# A nanobody against a HutD-family protein from Companilactobacillus

A methionine side chain lies among the lysines and acidic residues of a site built mostly from strands. The site belongs to the target, a HutD-family protein from Companilactobacillus (possibly one domain of it), and the binder is a nanobody. Every structure here, and every gain, loss or tie in binding, is computed rather than measured.

Target sequence: MELLKVTENDYQVSNWSGGQTTEFYLSPTNGEYRPGNFDYRISSATVELDTTEFTPLPGYKRIILPLQNQLTLENNAKTITLAPFQKYYFNGDDKITSHGKCVDFNLIYRSDLEGHINFLIDNKSLKLKEDTEYICYFLHGCSVIFKDDESMQSKFVSKNESLYFKTNSTSTMFVTSAAGSSINPMAILVWTSEKESK

Starting binder: QVQLVESGGGSVQAGGSLRLSCAASGVTLSDYDVGWFRQAPGKQREFVAAIRSRNGKTYYADSVKGRFTITRDNAKNTMYLQMDSLKPEDTAVYYCNADLDSDDEDNIFYWGQGTQVTVSS

In silico complex, binder last:
């Protein structure tokens, strides 16, 4: 298993009229955040305006979730309010208006891929797929244990750090936090996969 | 009823040695990945050492490699952590852990209550 810790010094931070965006990862790493020049992007934004319109991204799909405060979205005359860690899936070219100041988390990925977000829960294992590239963003500090048929690895990860890892075989991932504190979710696990062909 | 009981903790001067034991009842430890974790006051719980059930291989955190040795006695259903060349940084509560390797995505985890290790300079 390839395993790399990513820290705040590695993140790309952008300021814009409505807040600040921190990009945790862009695939491929030599790509650019513009249509046709990346496969997927993982970011968090602090939204400081009461109302924001999303920039359309044709050819992409998105998963958004708030990390702090509610997020209300209008999409094609439908309104939905998301509580922290509730996922919403939409097309990158949908006309979205958001309401409310929040901190959010975004996965943007090519529409010919499948995007996935799952959560790590303190003292619980999660099964990992073989031959899969993962990014895990940590909301809280913990010890992380990876197990597969041949090996066992451990890593100490602080709040706001990420792990990049690529599995070679079916594996499990386990996290444990400081004693006396159990604030879930501990981390956000992100990956993409190829769509099944007919 | 499953129970893991640590023993062997105590106070020791830097450079000294301690041996921790973890006795299990209600499970057969050889069916589990077994290990030790530790937590110092105000710190996150950290991995120390483990034995994989599938292949019997041992694994160590970099901070203890070469100083600590994990072993298992299947006849006594007990695992051990031999701690040599102890440093003040090794001061923590040490917990043993048993993790069923292969049956379900919802792994069954057992933890001991912990034993205090204090290393004075």
């Amino acid at each position: 298993m390839e395993l790399l810790k990513v820290t705040e010094n590695d993140y790309q931070v952008s300021n814009w009229s409505g807040g600040q965006t921190t990009e945790f990862y862009l695939s491929p790493t030599n790509g650019e955040y513009r249509p046709g020049n990346f496969d997927y992007r993982i970011s968090s934004a602090t939204v400081e305006l009461d109302t924001t319109e999303f920039t359309p991204l044709p050819g992409y799909k998105r998963i958004i979730l708030p990390l702090q405060n509610q997020l209300t979205l209008e999409n094609n005359a439908k309104t939905i309010t998301l509580a922290p860690f509730q996922k919403y899936y939409f097309n990158g070219d949908d006309k979205i208006t958001s309401h409310g100041k929040c901190v959010d988390f975004n996965l943007i990925y090519r529409s010919d891929l499948e995007g996935h977000i799952n959560f790590l829960i303190d003292n619980k294992s999660l099964k990992l797929k073989e031959d899969t590239e993962y990014i895990c963003y940590f909301l809280h500090g913990c010890s992380v244990i990876f197990k597969d048929d041949e090996s066992m690895q451990s890593k100490f990860v602080s709040k706001n750090e990420s792990l990049y890892f690529k599995t070679n075989s079916t594996s499990t991932m386990f996290v444990t936090s400081a004693a006396g504190s159990s604030i879930n979710p501990m981390a956000i696990l992100v990956w993409t996969s190829e769509k099944e062909s007919k | 009823q499953v129970q893991l009981v640590e023993s062997g903790g105590g106070s020791v001067q830097a450079g000294g040695s301690l041996r921790l034991s973890c006795a299990a009842s209600g499970v057969t430890l050889s069916d589990y990945d077994v290990g030790w974790f530790r937590q110092a006051p105000g710190k996150q719980r950290e991995f120390v050492a483990a034995i994989r059930s599938r292949n019997g291989k041992t694994y160590y955190a970099d901070s203890v490699k070469g100083r600590f040795t994990i072993t298992r006695d299947n006849a006594k259903n007990t695992m051990y952590l031999q701690m040599d060349s102890l440093k003040p940084e090794d001061t923590a509560v040490y917990y043993c852990n048993a993790d069923l390797d292969s049956d379900d995505e919802d792994n069954i985890f057992y933890w001991g209550q912990g034993t205090q290790v204090t290393v004075s300079s």

Numbering is sequential along each chain and follows no antibody scheme. In the starting design, which is the first running best, the binder's CDR2 covers that methionine, Met152. CDR3 runs beside the target's Ser125 and Lys127, and the framework rests on its Ile145, Phe156 and Phe174.

## 1. R52E

The binder bearing R52E is predicted to engage the target far less tightly than the running best does. Arg52, in CDR2, lies against the target's Lys147 and Met152 and hydrogen-bonds to the backbone of Asp148 and Ser151. Glutamate cannot donate those bonds and brings negative charge to an acidic loop, which may be why the mutant has no reliable pose. Arg52 stays.

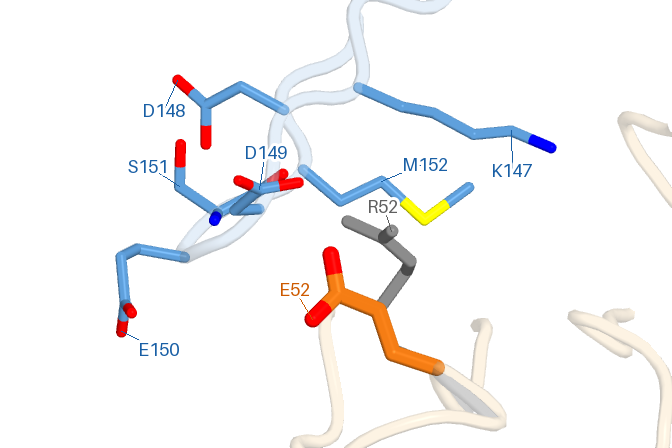
R52E laid onto the earlier pose, with the old side chain gray, the new one orange and the target's Lys147 through Met152 blue. The close-ups each come from a single predicted structure, whose polar contacts are dashed; only those that persist from model to model count as bonds in the text.

## 2. K57R, Y59F and D106V

Engineered into the running best, K57R, Y59F and D106V together tighten predicted binding. In CDR2, Lys57 only grazes the target's Glu150, whereas Arg57 forms a salt bridge with it and hydrogen-bonds to the Asp149 backbone. Phe59 gives up the tyrosine's hydrogen bond to the Glu150 backbone but packs against Glu150, Ser151 and Met152. In CDR3, Val106 leans on the target's Lys124, where aspartate had no lasting contact. The binder's Arg52 also gains a salt bridge to Asp149. This mutant cannot apportion the credit, and all three mutations carry forward.

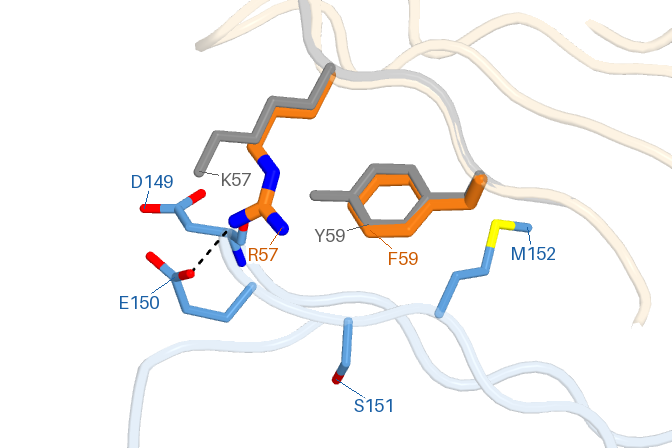
Y59F and K57R beside the target's Asp149 through Met152, with the old binder laid onto the new pose.

## 3. D33N

What the D33N variant does to predicted binding, relative to the running best, is reduce it sharply. Asp33, in CDR1, forms a salt bridge with the target's Lys147, and with asparagine no dependable pose emerges. The two side chains are nearly the same size, so the lost charge is the likely cause. Asp33 stays.

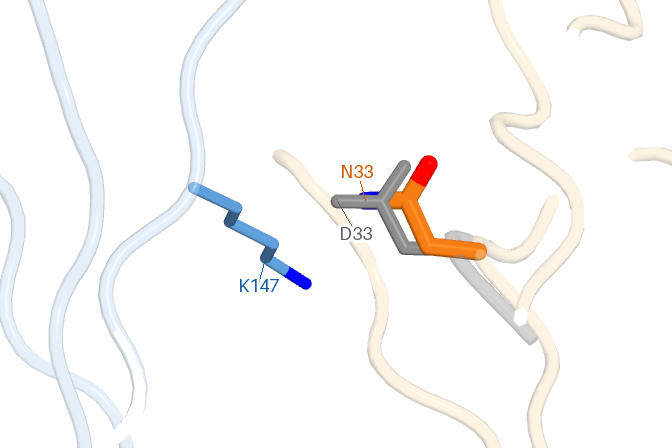
D33N beside the target's Lys147.

## 4. D101N, E105R and V106I

Our model suggests that D101N, E105R and V106I together severely hinder recognition of the target. In the running best's CDR3, Asp101 brushes the target's Lys127, Glu105 pairs with it backbone to backbone, and Val106 rests on Lys124. The mutant's placement is too uncertain to show contacts. Removing two acids and adding an arginine near these lysines plausibly creates repulsion, though no single mutation can be blamed. None is kept.

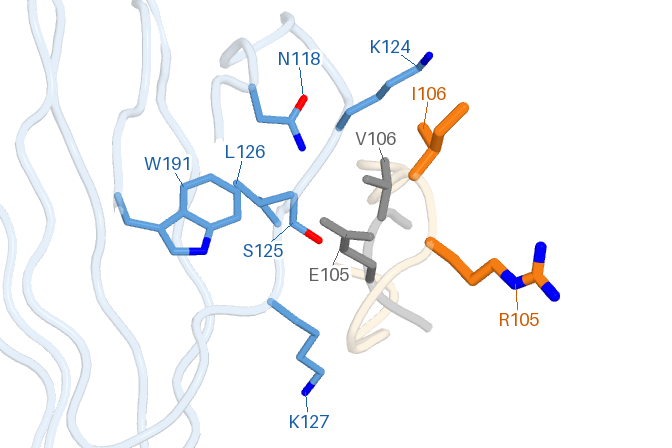
E105R and V106I laid onto the earlier pose, near the target's Asn118, Lys124 through Lys127 and Trp191.

## 5. R57H

The binder bearing R57H is expected to engage the target about as tightly as the running best does. Histidine loses Arg57's salt bridge to the target's Glu150 and its hydrogen bond to the Asp149 backbone, and scarcely reaches either residue. Those bonds may be worth little, or new contacts elsewhere, such as the binder's Val106 on the target's Leu126, may offset them. Arg57 stays.

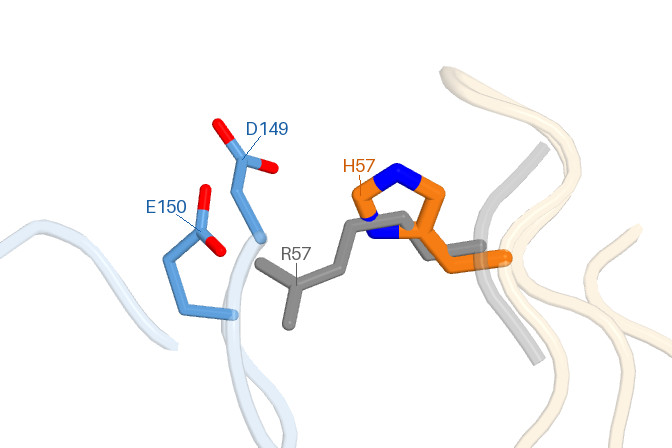
R57H beside the target's Asp149 and Glu150.

## 6. N107Y

Engineered into the running best, the N107Y mutation loosens predicted binding. Asn107, in CDR3, shares a backbone hydrogen bond with the target's Ser125. Tyrosine packs on that serine but loses the bond, and the binder's Phe109 slips off the target's Asn123 and Lys124. The bulky ring probably disturbs the pairing of the two backbones, and it is dropped.

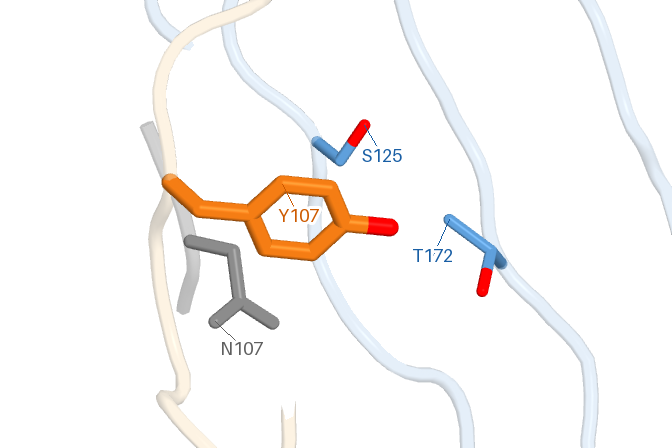
N107Y near the target's Ser125 and Thr172.

## 7. D104W

Relative to the running best, the D104W variant reduces computed binding. Asp104, in CDR3, only skims the target's Lys127, and tryptophan finds no stable partner. The binder's Arg57 loses its bond to the target's Asp149 backbone, but the contacts explain little here. Trading an acid near a lysine for an unburied ring may be the cost. Asp104 stays.

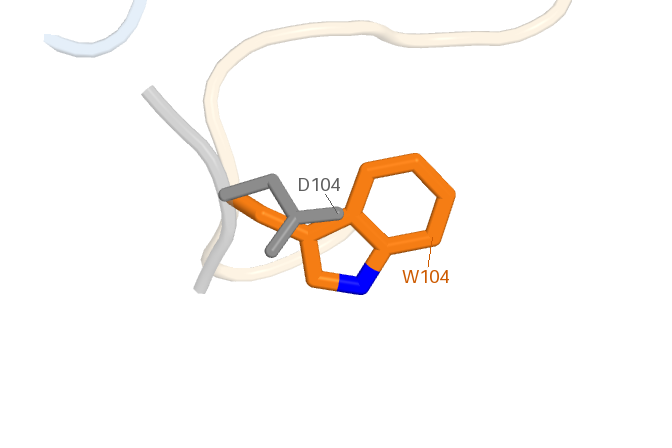
D104W, with no target residue close enough to be drawn.

## 8. I108D

Our model suggests that I108D enhances recognition of the target. Ile108, in CDR3, packs against the target's Lys124, and aspartate replaces that contact with a salt bridge. A carboxylate that meets the lysine's charged tip seems to suit this position better than a hydrocarbon beside it. The framework shifts too, with Gln44 gaining a hydrogen bond to the target's Ala178 backbone. Asp108 joins the running best.

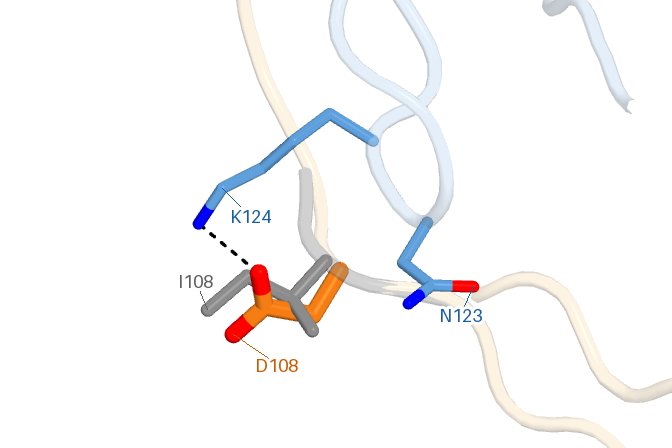
I108D beside the target's Asn123 and Lys124.

## 9. F109I

The binder bearing F109I is predicted to engage the target more tightly than the running best does. At this CDR3 position, both side chains pack on the target's Asn123, Lys124, Ser125 and Phe174, and both allow a backbone hydrogen bond to Asn123. The local contacts therefore do not explain the gain. Isoleucine favors extended backbones and may fit more comfortably, and the binder's Trp111 now reaches Asn123. Ile109 carries forward.

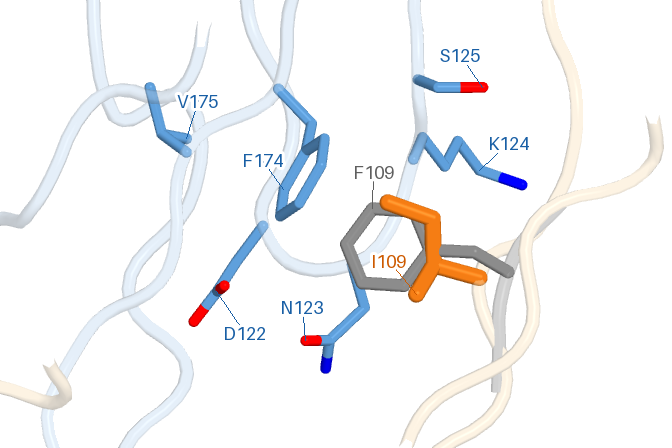
F109I among the target's Asp122 through Ser125, Phe174 and Val175.

## 10. N107G

Engineered into the running best, the N107G mutation roughly preserves predicted binding. Glycine has no side chain, yet it keeps the backbone hydrogen bond to the target's Ser125. Although a few contacts lapse elsewhere, the position appears to work mainly through its backbone. The running best retains Asn107.

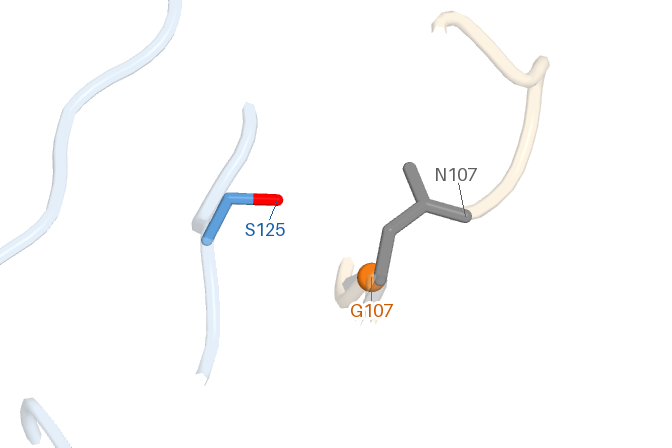
N107G beside the target's Ser125.

## 11. I109T

What the I109T variant does to modelled binding, relative to the running best, is weaken it. Threonine keeps the backbone pairing with the target's Asn123 and adds another hydrogen bond to that residue's backbone. It still packs on Ser125, but no longer on Asn123, Lys124 or Phe174. Since threonine is branched like isoleucine, the missing nonpolar bulk is the likely cost, and the extra bond does not repay it. Ile109 stays.

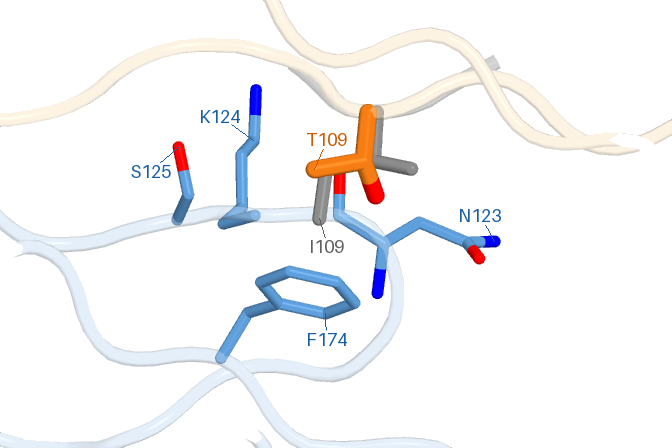
I109T among the target's Asn123, Lys124, Ser125 and Phe174.

## 12. R54K

Our model suggests that R54K has little effect on recognition of the target. Arg54, in CDR2, forms a salt bridge with the target's Asp149 in the starting design, but in the running best it sits near the like charge of Lys127. Lysine makes no persistent contact, and easing that apparent repulsion brings no clear gain. Arg54 stays.

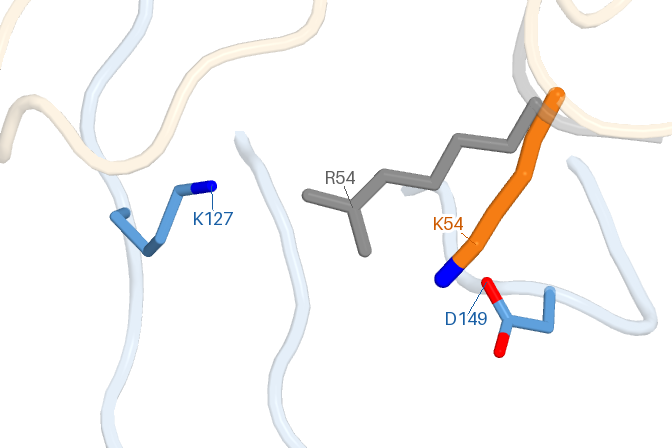
R54K near the target's Lys127 and Asp149.

## 13. F59T

The binder bearing F59T is expected to engage the target less tightly than the running best does. Phe59 spans the target's Glu150, Ser151 and Met152, while the smaller threonine reaches only Met152. The binder's Arg52 and Arg57 also lose their salt bridges to the target's Asp149 and Glu150, respectively. The ring may help hold CDR2 in place against the acidic loop, and it is retained.

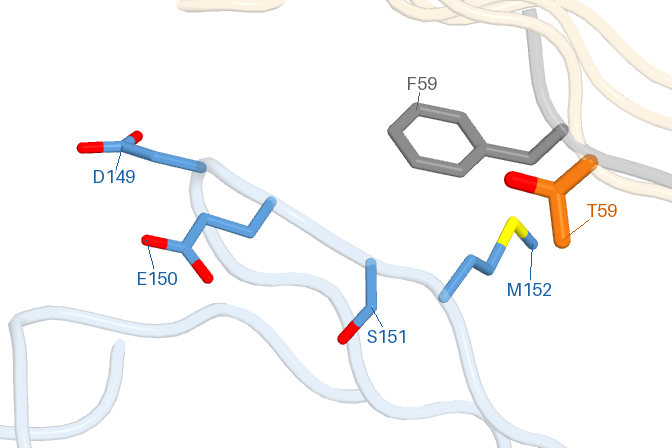
F59T beside the target's Asp149 through Met152.

## 14. N55S

Engineered into the running best, the N55S mutation leaves predicted binding about where it is. Asn55, in CDR2, lies at the fringe of the target's Asp149, and the shorter serine makes no regular contact. There seems to be little to lose here. Asn55 stays.

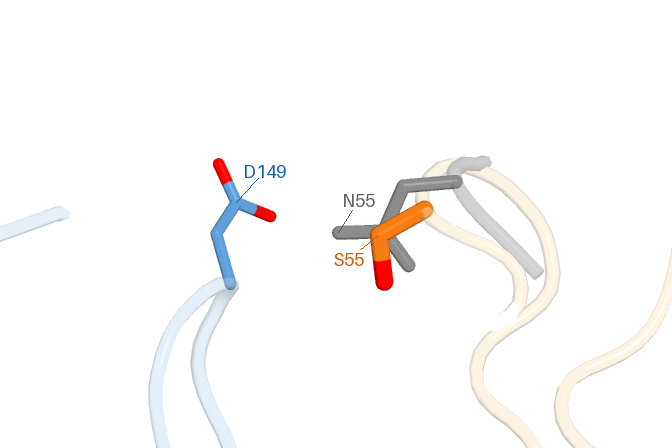
N55S near the target's Asp149.

## 15. F59Y

Relative to the running best, the F59Y variant reduces computed binding. The restored tyrosine covers the target's Ser151 and Met152 but not Glu150, and its original hydrogen bond does not return. The binder's Arg52 and Arg57 both lose their bonds to the target's Asp149, so the hydroxyl may unsettle this corner. This reversal isolates one mutation from mutant 2 and favors phenylalanine, at least in the present background. Phe59 stays.

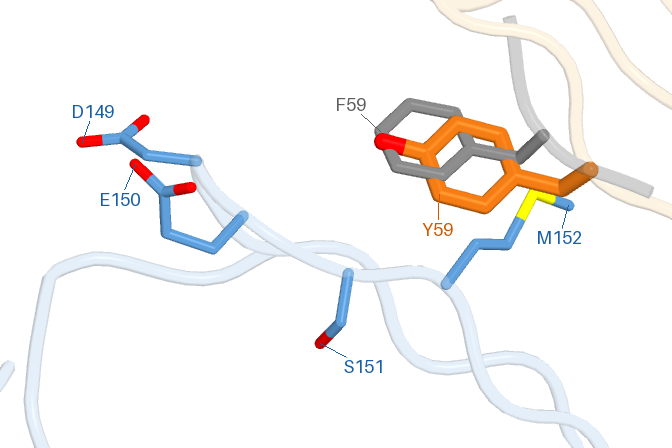
F59Y beside the target's Asp149 through Met152.

## 16. N107S

Our model suggests that N107S does not appreciably affect recognition of the target. Serine keeps the backbone hydrogen bond to the target's Ser125, and the other contacts hold. Asparagine, glycine and serine all preserve that bond while tyrosine does not, which points to a limit on size. Asn107 stays.

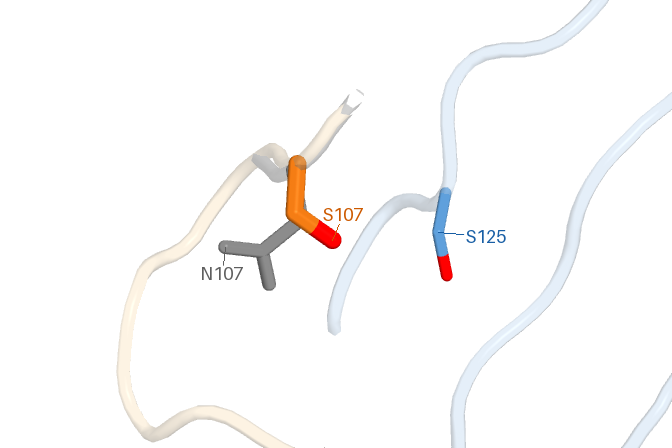
N107S beside the target's Ser125.

## 17. D99E

The binder bearing D99E is predicted to engage the target about as tightly as the running best does. Asp99, in CDR3, hydrogen-bonds to the target's Ser125 and forms a salt bridge with Lys147, and glutamate does both. The site apparently has room for a longer acid but does not reward it. Asp99 stays.

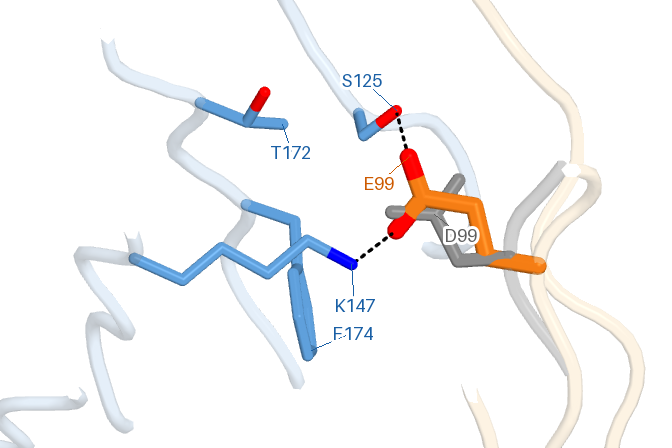
D99E among the target's Ser125, Lys147, Thr172 and Phe174.

## 18. N97T, D99A and D108E

Engineered into the running best, the CDR3 mutations N97T, D99A and D108E together loosen predicted binding. Thr97 loses the asparagine's faint contact with the target's Phe174. Ala99 gives up both the Ser125 hydrogen bond and the Lys147 salt bridge, while Glu108 keeps the salt bridge to Lys124 and adds packing. Losing the acid at position 99 is the most plausible cause, but it is not tested alone. None is kept.

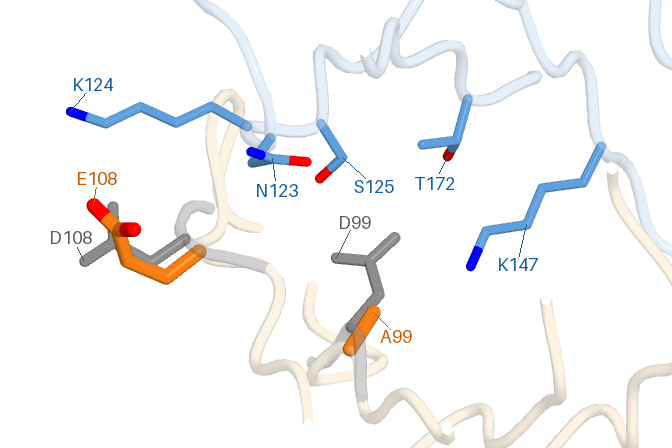
D108E and D99A near the target's Asn123 through Ser125, Lys147 and Thr172.

## What this target wants from a binder

The best design overall is mutant 9, which carries K57R, Y59F, D106V, I108D and F109I. It has a confidently modelled interface and is predicted to bind far better than the starting design.

Final binder: QVQLVESGGGSVQAGGSLRLSCAASGVTLSDYDVGWFRQAPGKQREFVAAIRSRNGRTFYADSVKGRFTITRDNAKNTMYLQMDSLKPEDTAVYYCNADLDSDDEVNDIYWGQGTQVTVSS

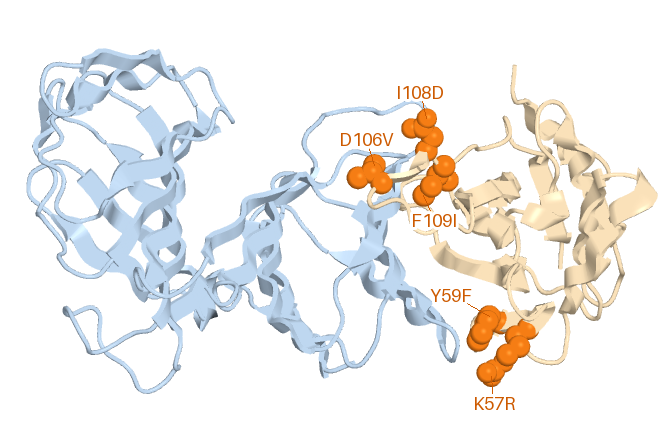
The final complex, with the target pale blue, the binder pale orange and the side chains that differ from the start as orange spheres.

The predictions favor acids facing the target's lysines: the binder's Asp33 and either aspartate or glutamate at position 99 for Lys147, and Asp108 for Lys124. At the target's acidic loop they favor the binder's Arg52, with Phe59 lying across Glu150, Ser151 and Met152. Binder positions 54, 55 and 57 each tolerate the one single substitution tried.

Along the target's Asn123 to Lys127, the predictions favor intact backbone pairing with CDR3, a modest side chain at binder position 107, and a nonpolar one at 109 that reaches Phe174, with isoleucine the best tried. The framework's Phe37, Gln44, Arg45, Phe47 and Trp111 also carry contacts, though none is varied.

The changes to avoid, by these predictions, are neutralizing Asp33, reversing the charge of Arg52, placing large rings at 104 or 107, and putting threonine at 59 or 109 or tyrosine at 59. Stripping acids from CDR3 also looks costly, although that evidence comes from mutants with other changes mixed in.